# Antibody mutations at the surface of an AlpA family regulator

The surface this antibody Fv covers is made of two stretches of its target, an AlpA family phage regulatory protein from Vibrionaceae. One runs from a helix into a loop rich in charged residues. The other leaves a later helix and ends in a hydrophobic C-terminal tip.

Target: MDNEKPKLISMDSLLIRYSPFAKKDGENFTKKGLYNWRKNRSYPEPVITTPRLVWRIADVEAWEIEQGYDFL

Starting Fv: VH: QVQLVQSGAEVKKPGASVKVSCKASGYIFTNYYINWVRQAPRQGLEWMGMIFIALGRTRYAQKFKDRVTMTRDTSTSTVYMELSSLRSEDTAVYYCARPAPGNPENIGAYWGQGTLVTVSS VL: DIVMTQTPLSLSVTPGQPASISCRSSESLLMPNGDNRLYWYLHKPGQPPQLLIYLASNRASGVPDRFSGSGSGTDFTLKISRVEAEDVGVYYCMQNKKVTATFGGGTKVEIK

The two are predicted to dock like this:
Amino acid sequence: MDNEKPKLISMDSLLIRYSPFAKKDGENFTKKGLYNWRKNRSYPEPVITTPRLVWRIADVEAWEIEQGYDFL
Amino acid sequence: QVQLVQSGAEVKKPGASVKVSCKASGYIFTNYYINWVRQAPRQGLEWMGMIFIALGRTRYAQKFKDRVTMTRDTSTSTVYMELSSLRSEDTAVYYCARPAPGNPENIGAYWGQGTLVTVSS
Amino acid sequence: DIVMTQTPLSLSVTPGQPASISCRSSESLLMPNGDNRLYWYLHKPGQPPQLLIYLASNRASGVPDRFSGSGSGTDFTLKISRVEAEDVGVYYCMQNKKVTATFGGGTKVEIK
């Protein structure tokens, strides 16, 4: 575990990270999909909101462990 | 229609390496993991590892960690699995597999046809 | 690694009769979100493996309703309500709770 400085992850990187969760083969995982996780599945809130949404990767990973997605 | 088409059968000597290819079509190649599973004669299925295509990130079963390398070429929609330092017990049918959409944890809803690798003196 | 133990090792079944296959894991497969990370595959001779059941109890697309999965934690069961000739093959349970996915040893189902 590296705590020397916060590691951050952008919206665009998360969309790539979660691409396997797209519901159909011809679709991509979208901002709307991540928004749904924030609203309905307790996905962590971003720590930066302007000019772009950015998350602390530790928060993202903690949520992934609770969901059983630590294979990501 | 999702397809995974694998390279043909191989015969190798102990100590050699083999590289099996898996060409994907019918879906957005970069959106998925590809898993590799093998079955030796009279044995069960054995998971070897996976690669996330978009990032090239790999995870390997501990048993194969020092001998397996998985790579991909996004320009040809092809995944490769290379197994080095072959032994006779590596004789098996090797499969590539892609999970179902939305359920990446299931490792394989779509499978290649299998590639027989025979390791013999 | 999580060890997956299947019983029986083989079944010889009269067509139309039920079959039941047990799978036991060395650790609980229950996730905090309530899912059990347990999957059933069928491997027919000369074909690649086929996903039957995901997350312990859900039938994969195209799988007949005579297949059902149940169980939670460490004990899981696959049932075939009426075995048909095309059901012949080796059935595997698989866990993907841990980074390293592992399969059970398999249960061979044959027609008598």

Nothing here is measured: both the structures and the effects on binding come from a prediction model.

HC and LC mark the antibody's heavy and light chains, each numbered sequentially. The HC loops cover target Ile16 to Asn28 and reach the terminal Phe71 and Leu72, while the LC meets target Glu66 to Gly68. Each mutant is built on the running best, initially the starting Fv, and compared with it.

## HC p.Arg57Tyr

What does tyrosine do at this CDR-H2 position? It is predicted to be neutral and is not kept. HC Arg57 hydrogen bonds to the backbone of target Leu72 but lies near the like-charged target Arg17. Tyrosine makes no lasting contact, so the lost bond and the relieved repulsion may cancel.

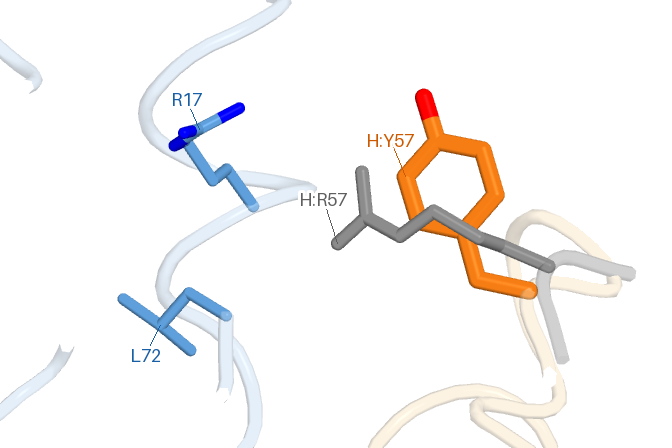
HC p.Arg57Tyr beside target Arg17 and Leu72, with the old side chain gray, the new one orange and the target residues blue. The close-ups each come from a single predicted structure, whose polar contacts are dashed; some don't hold up in repeat predictions, and the text doesn't count them.

## LC p.Met31Gln

Can glutamine stand in for methionine in CDR-L1? Predicted binding is far weaker. LC Met31 rests against target Gly68, where a polar amide may fit less well than a hydrophobic chain. The mutant cannot be placed reliably on the target, so this explanation is tentative.

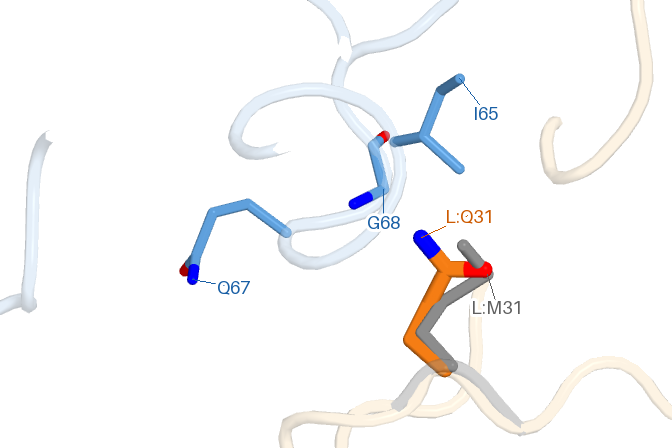
LC p.Met31Gln laid onto the earlier pose, near target Ile65, Gln67 and Gly68.

## HC p.Pro101Arg

How does arginine fare in place of this CDR-H3 proline? It is predicted to impair binding. Arginine keeps the proline's contacts with target Lys23 and Lys24 and adds Asp25, but HC Tyr27 leaves that aspartate and HC Asn31 loses two hydrogen bonds. A positive charge beside two lysines, or a looser loop, could be responsible.

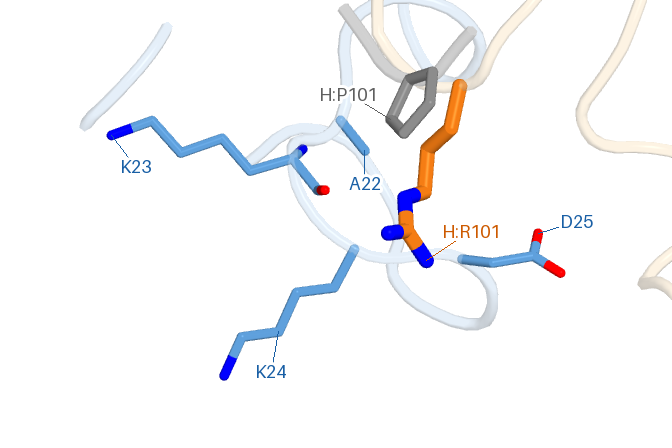
HC p.Pro101Arg with target Ala22 through Asp25.

## HC p.Arg59Leu

What if this CDR-H2 arginine becomes leucine? Computed binding goes down sharply. HC Arg59 lies against target Phe71 and hydrogen bonds to the backbone of Asp70 and Phe71. Leucine's side chain cannot make such bonds, a plausible cause, although the mutant yields no dependable structure to check.

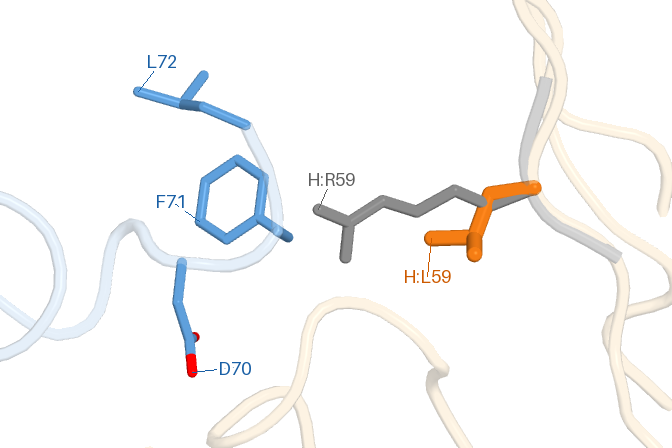
HC p.Arg59Leu superimposed on the earlier pose, with target Asp70, Phe71 and Leu72.

## HC p.Tyr32Thr

What follows from a smaller side chain in CDR-H1? Threonine is predicted to improve binding and joins the running best. The tyrosine's hydrogen bond to target Asp25 disappears, as does one from the HC Asn31 backbone to target Ser19. Meanwhile, HC Phe52 gains contact with target Arg17, and HC Arg57 settles against target Leu72. Threonine has no steady partner itself, so the benefit may lie in how its neighbours sit.

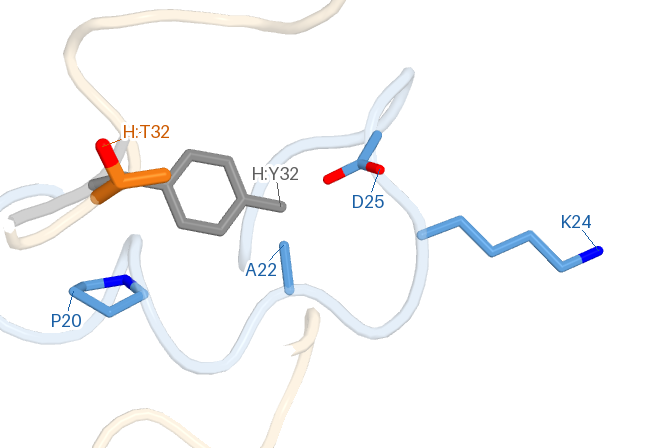
HC p.Tyr32Thr among target Pro20, Ala22, Lys24 and Asp25.

## LC p.Lys98Tyr

Does an aromatic ring suit this spot in CDR-L3? The mutation is expected to reduce affinity. The lysine has no regular target contact, and tyrosine only grazes target Asp70, while LC Arg37 gains contact with target Tyr69. These contacts do not explain the decline.

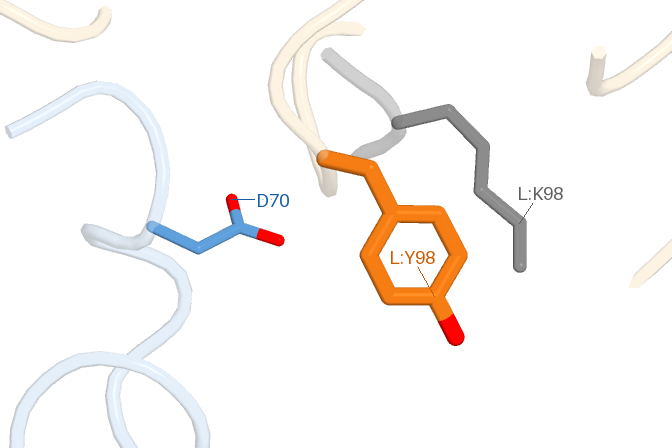
LC p.Lys98Tyr next to target Asp70.

## HC p.Asn31Arg and HC p.Pro104Leu

What happens when CDR-H1 and CDR-H3 change together? The pair is predicted to be strongly deleterious, and its placement is uncertain. HC Asn31 touches target Ser19 and hydrogen bonds to Asn28 and the Glu27 backbone. HC Pro104 nestles against target Pro20, Phe21 and Phe71. Larger residues could disrupt either fit, and neither mutation can be singled out.

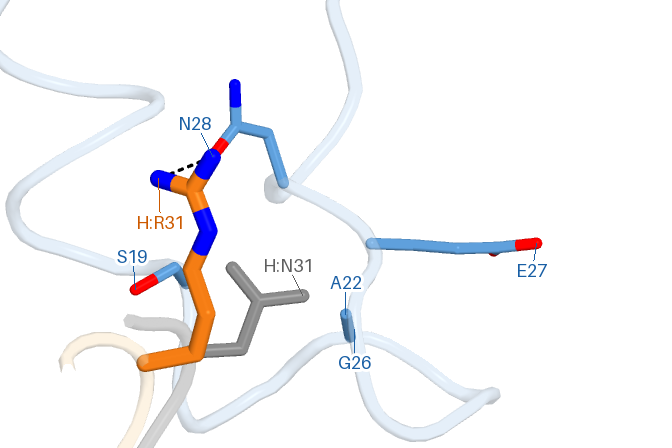
HC p.Asn31Arg with target Ser19, Glu27 and Asn28.

## HC p.Phe52His

How does histidine compare with phenylalanine in CDR-H2? Predicted binding is stronger, and the mutation is carried forward. Histidine preserves the ring's contacts with target Arg17 and Pro20 and adds a hydrogen bond to the Arg17 backbone. HC Leu55 also reaches that arginine, and the HC Thr30 backbone bonds to target Ser19. A ring that both packs and hydrogen bonds seems well matched to this helix.

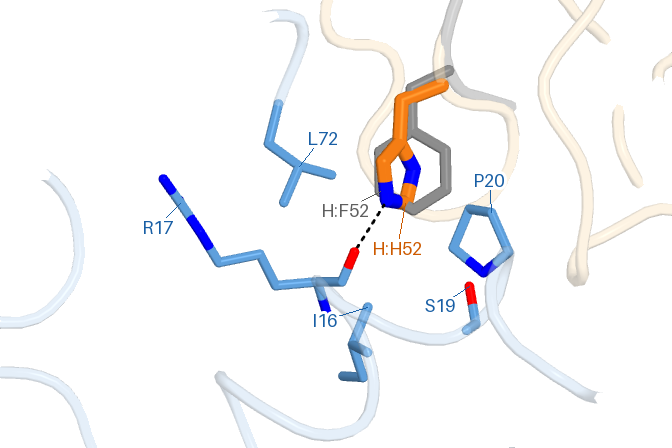
HC p.Phe52His with target Arg17, Ser19 and Pro20.

## HC p.Arg98Tyr

Can tyrosine replace the arginine at the base of CDR-H3? It is expected to reduce affinity greatly. HC Arg98 forms a salt bridge with target Asp25, which tyrosine merely brushes. Leaving that carboxylate without its positive partner is the likely cost.

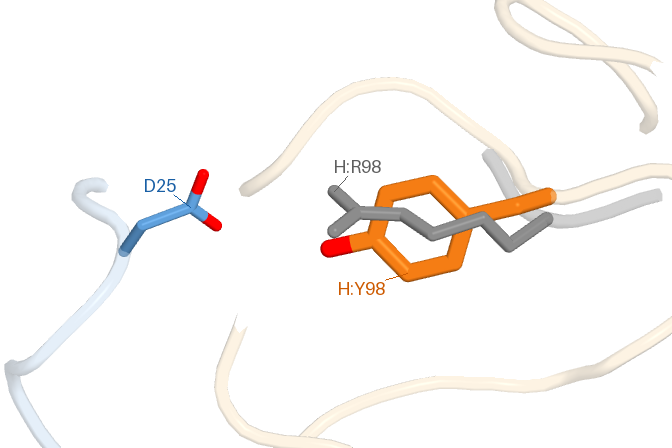
HC p.Arg98Tyr beside target Asp25.

## HC p.Thr32Ile

What does isoleucine do at the threonine's place in CDR-H1? Computed binding goes down steeply. Threonine now just skims target Pro20, whereas isoleucine presses against it, and HC His52 loses its packing with target Arg17. Since threonine outranks both tyrosine and isoleucine, the position appears to prefer a small, polar residue.

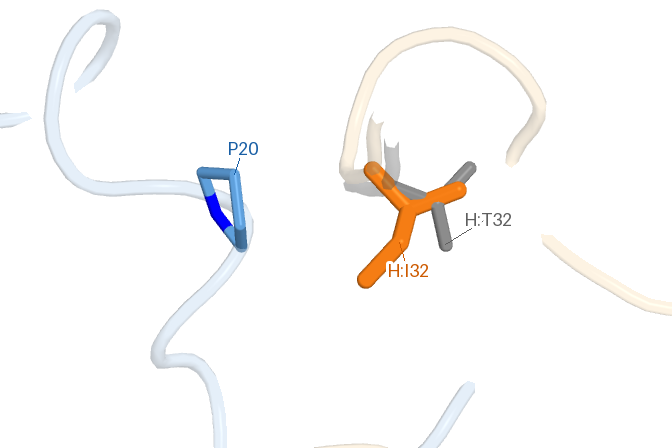
HC p.Thr32Ile alongside target Pro20.

## HC p.Ala54Glu

Is there room for glutamate in CDR-H2? It is predicted to impair binding severely. Alanine sits at the fringe of target Ile16 and Ser19. Glutamate leans on Ile16, but the hydrogen bonds from HC Thr30 to target Ser19 and from HC Asn31 to target Asn28 vanish, along with HC His52's packing against target Arg17. A larger, charged group on a hydrophobic residue may displace its surroundings.

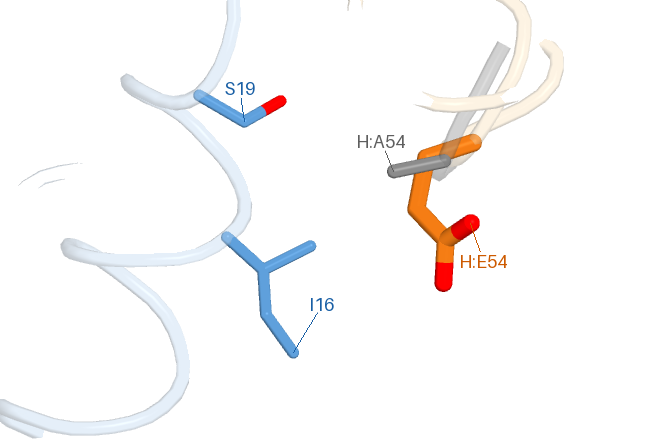
HC p.Ala54Glu near target Ile16 and Ser19.

## HC p.Arg57Lys

Does it matter which basic residue occupies this CDR-H2 site? Predicted binding is essentially unchanged, so arginine stays. Lysine retains the hydrogen bond to the target Leu72 backbone, while shedding both the packing there and the close approach to target Arg17. As with tyrosine, loss and relief may balance.

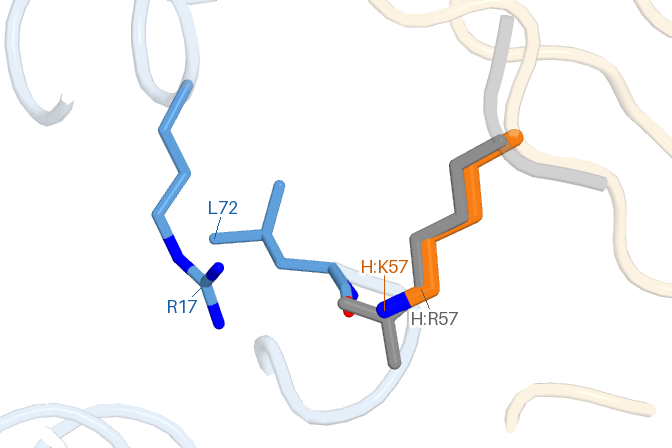
HC p.Arg57Lys with target Arg17 and Leu72.

## HC p.Gly102Gln

What if this CDR-H3 glycine acquires a side chain? The change is predicted to be deleterious. Glycine's backbone hydrogen bonds to the backbone of target Ala22, and glutamine trades that bond for contact with target Lys23. Glycine probably allows the two main chains to approach more closely.

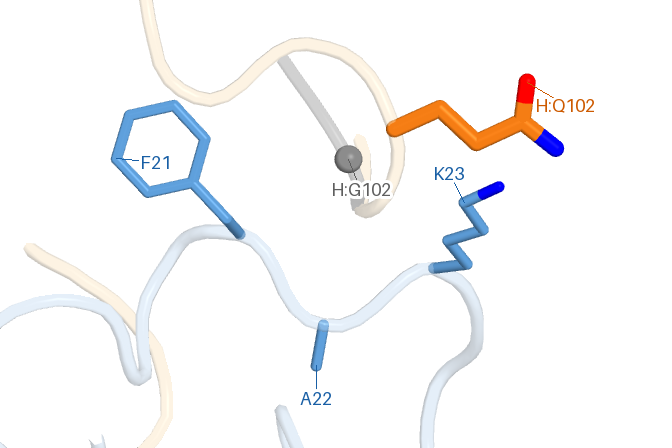
HC p.Gly102Gln by target Phe21, Ala22 and Lys23.

## HC p.Tyr33Ile and LC p.Pro32Ser

What comes of changing the first CDR of each chain? The pair is expected to enhance affinity, and both mutations enter the running best. HC Ile33 keeps the tyrosine's hydrophobic contacts with target Pro20 and Phe71 but gives up Leu72, and HC Leu55 leaves target Ile16. LC Ser32 replaces proline's packing against target Glu66 with a hydrogen bond to its backbone. This mutant alone cannot apportion the credit.

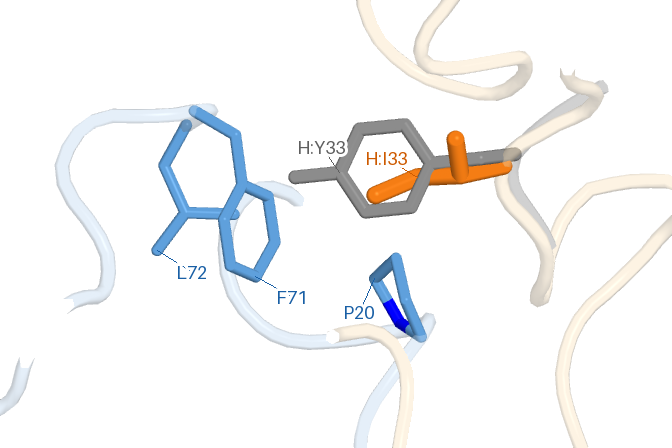
HC p.Tyr33Ile with target Pro20, Phe71 and Leu72.

## LC p.Ser32Pro

What happens when proline returns to CDR-L1? The reversal is predicted to be neutral, and serine remains. The hydrogen bond to target Glu66 gives way to packing again, and HC Leu55 regains target Ile16. The preceding gain therefore seems to come mainly from HC p.Tyr33Ile, though the contacts do not show why.

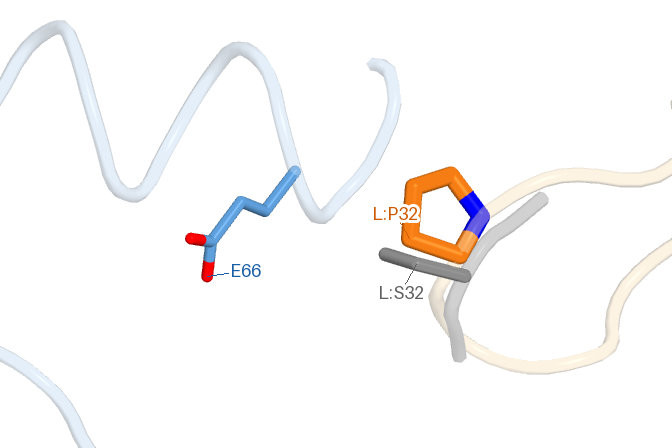
LC p.Ser32Pro next to target Glu66.

## The overall best design

The best design combines HC p.Tyr32Thr, HC p.Tyr33Ile, HC p.Phe52His and LC p.Pro32Ser. Its interface is modelled with confidence, and its predicted binding is far stronger than that of the starting Fv.

Final Fv: VH: QVQLVQSGAEVKKPGASVKVSCKASGYIFTNTIINWVRQAPRQGLEWMGMIHIALGRTRYAQKFKDRVTMTRDTSTSTVYMELSSLRSEDTAVYYCARPAPGNPENIGAYWGQGTLVTVSS VL: DIVMTQTPLSLSVTPGQPASISCRSSESLLMSNGDNRLYWYLHKPGQPPQLLIYLASNRASGVPDRFSGSGSGTDFTLKISRVEAEDVGVYYCMQNKKVTATFGGGTKVEIK

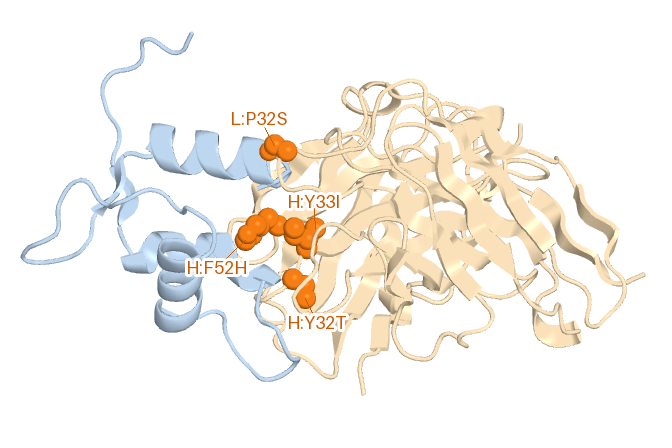
The whole final complex, with the target pale blue, the antibody pale orange and the side chains that differ from the start as orange spheres.

## What this target wants from a binder

Around target Pro20 and Phe71, the predictions favor a compact fit: a small, polar residue at HC 32, a branched hydrophobic one at HC 33, and a ring at HC 52 that can hydrogen bond to the target Arg17 backbone.

Along the charged loop, they favor HC Arg98 opposite target Asp25, with HC Pro101 and Gly102 left in place. Near the target's C-terminus, HC Arg59 and LC Met31 are worth keeping, even though the methionine has no steady contact in the final model. HC Asn31 and Pro104 are also prudent to keep, although they are tested only together. HC 57 and LC 32 tolerate the substitutions tried.

The predictions argue against more bulk at HC 32 or 102, glutamate at HC 54 and tyrosine at LC 98. An added contact is not enough to justify a mutation, especially when it costs a neighbouring hydrogen bond.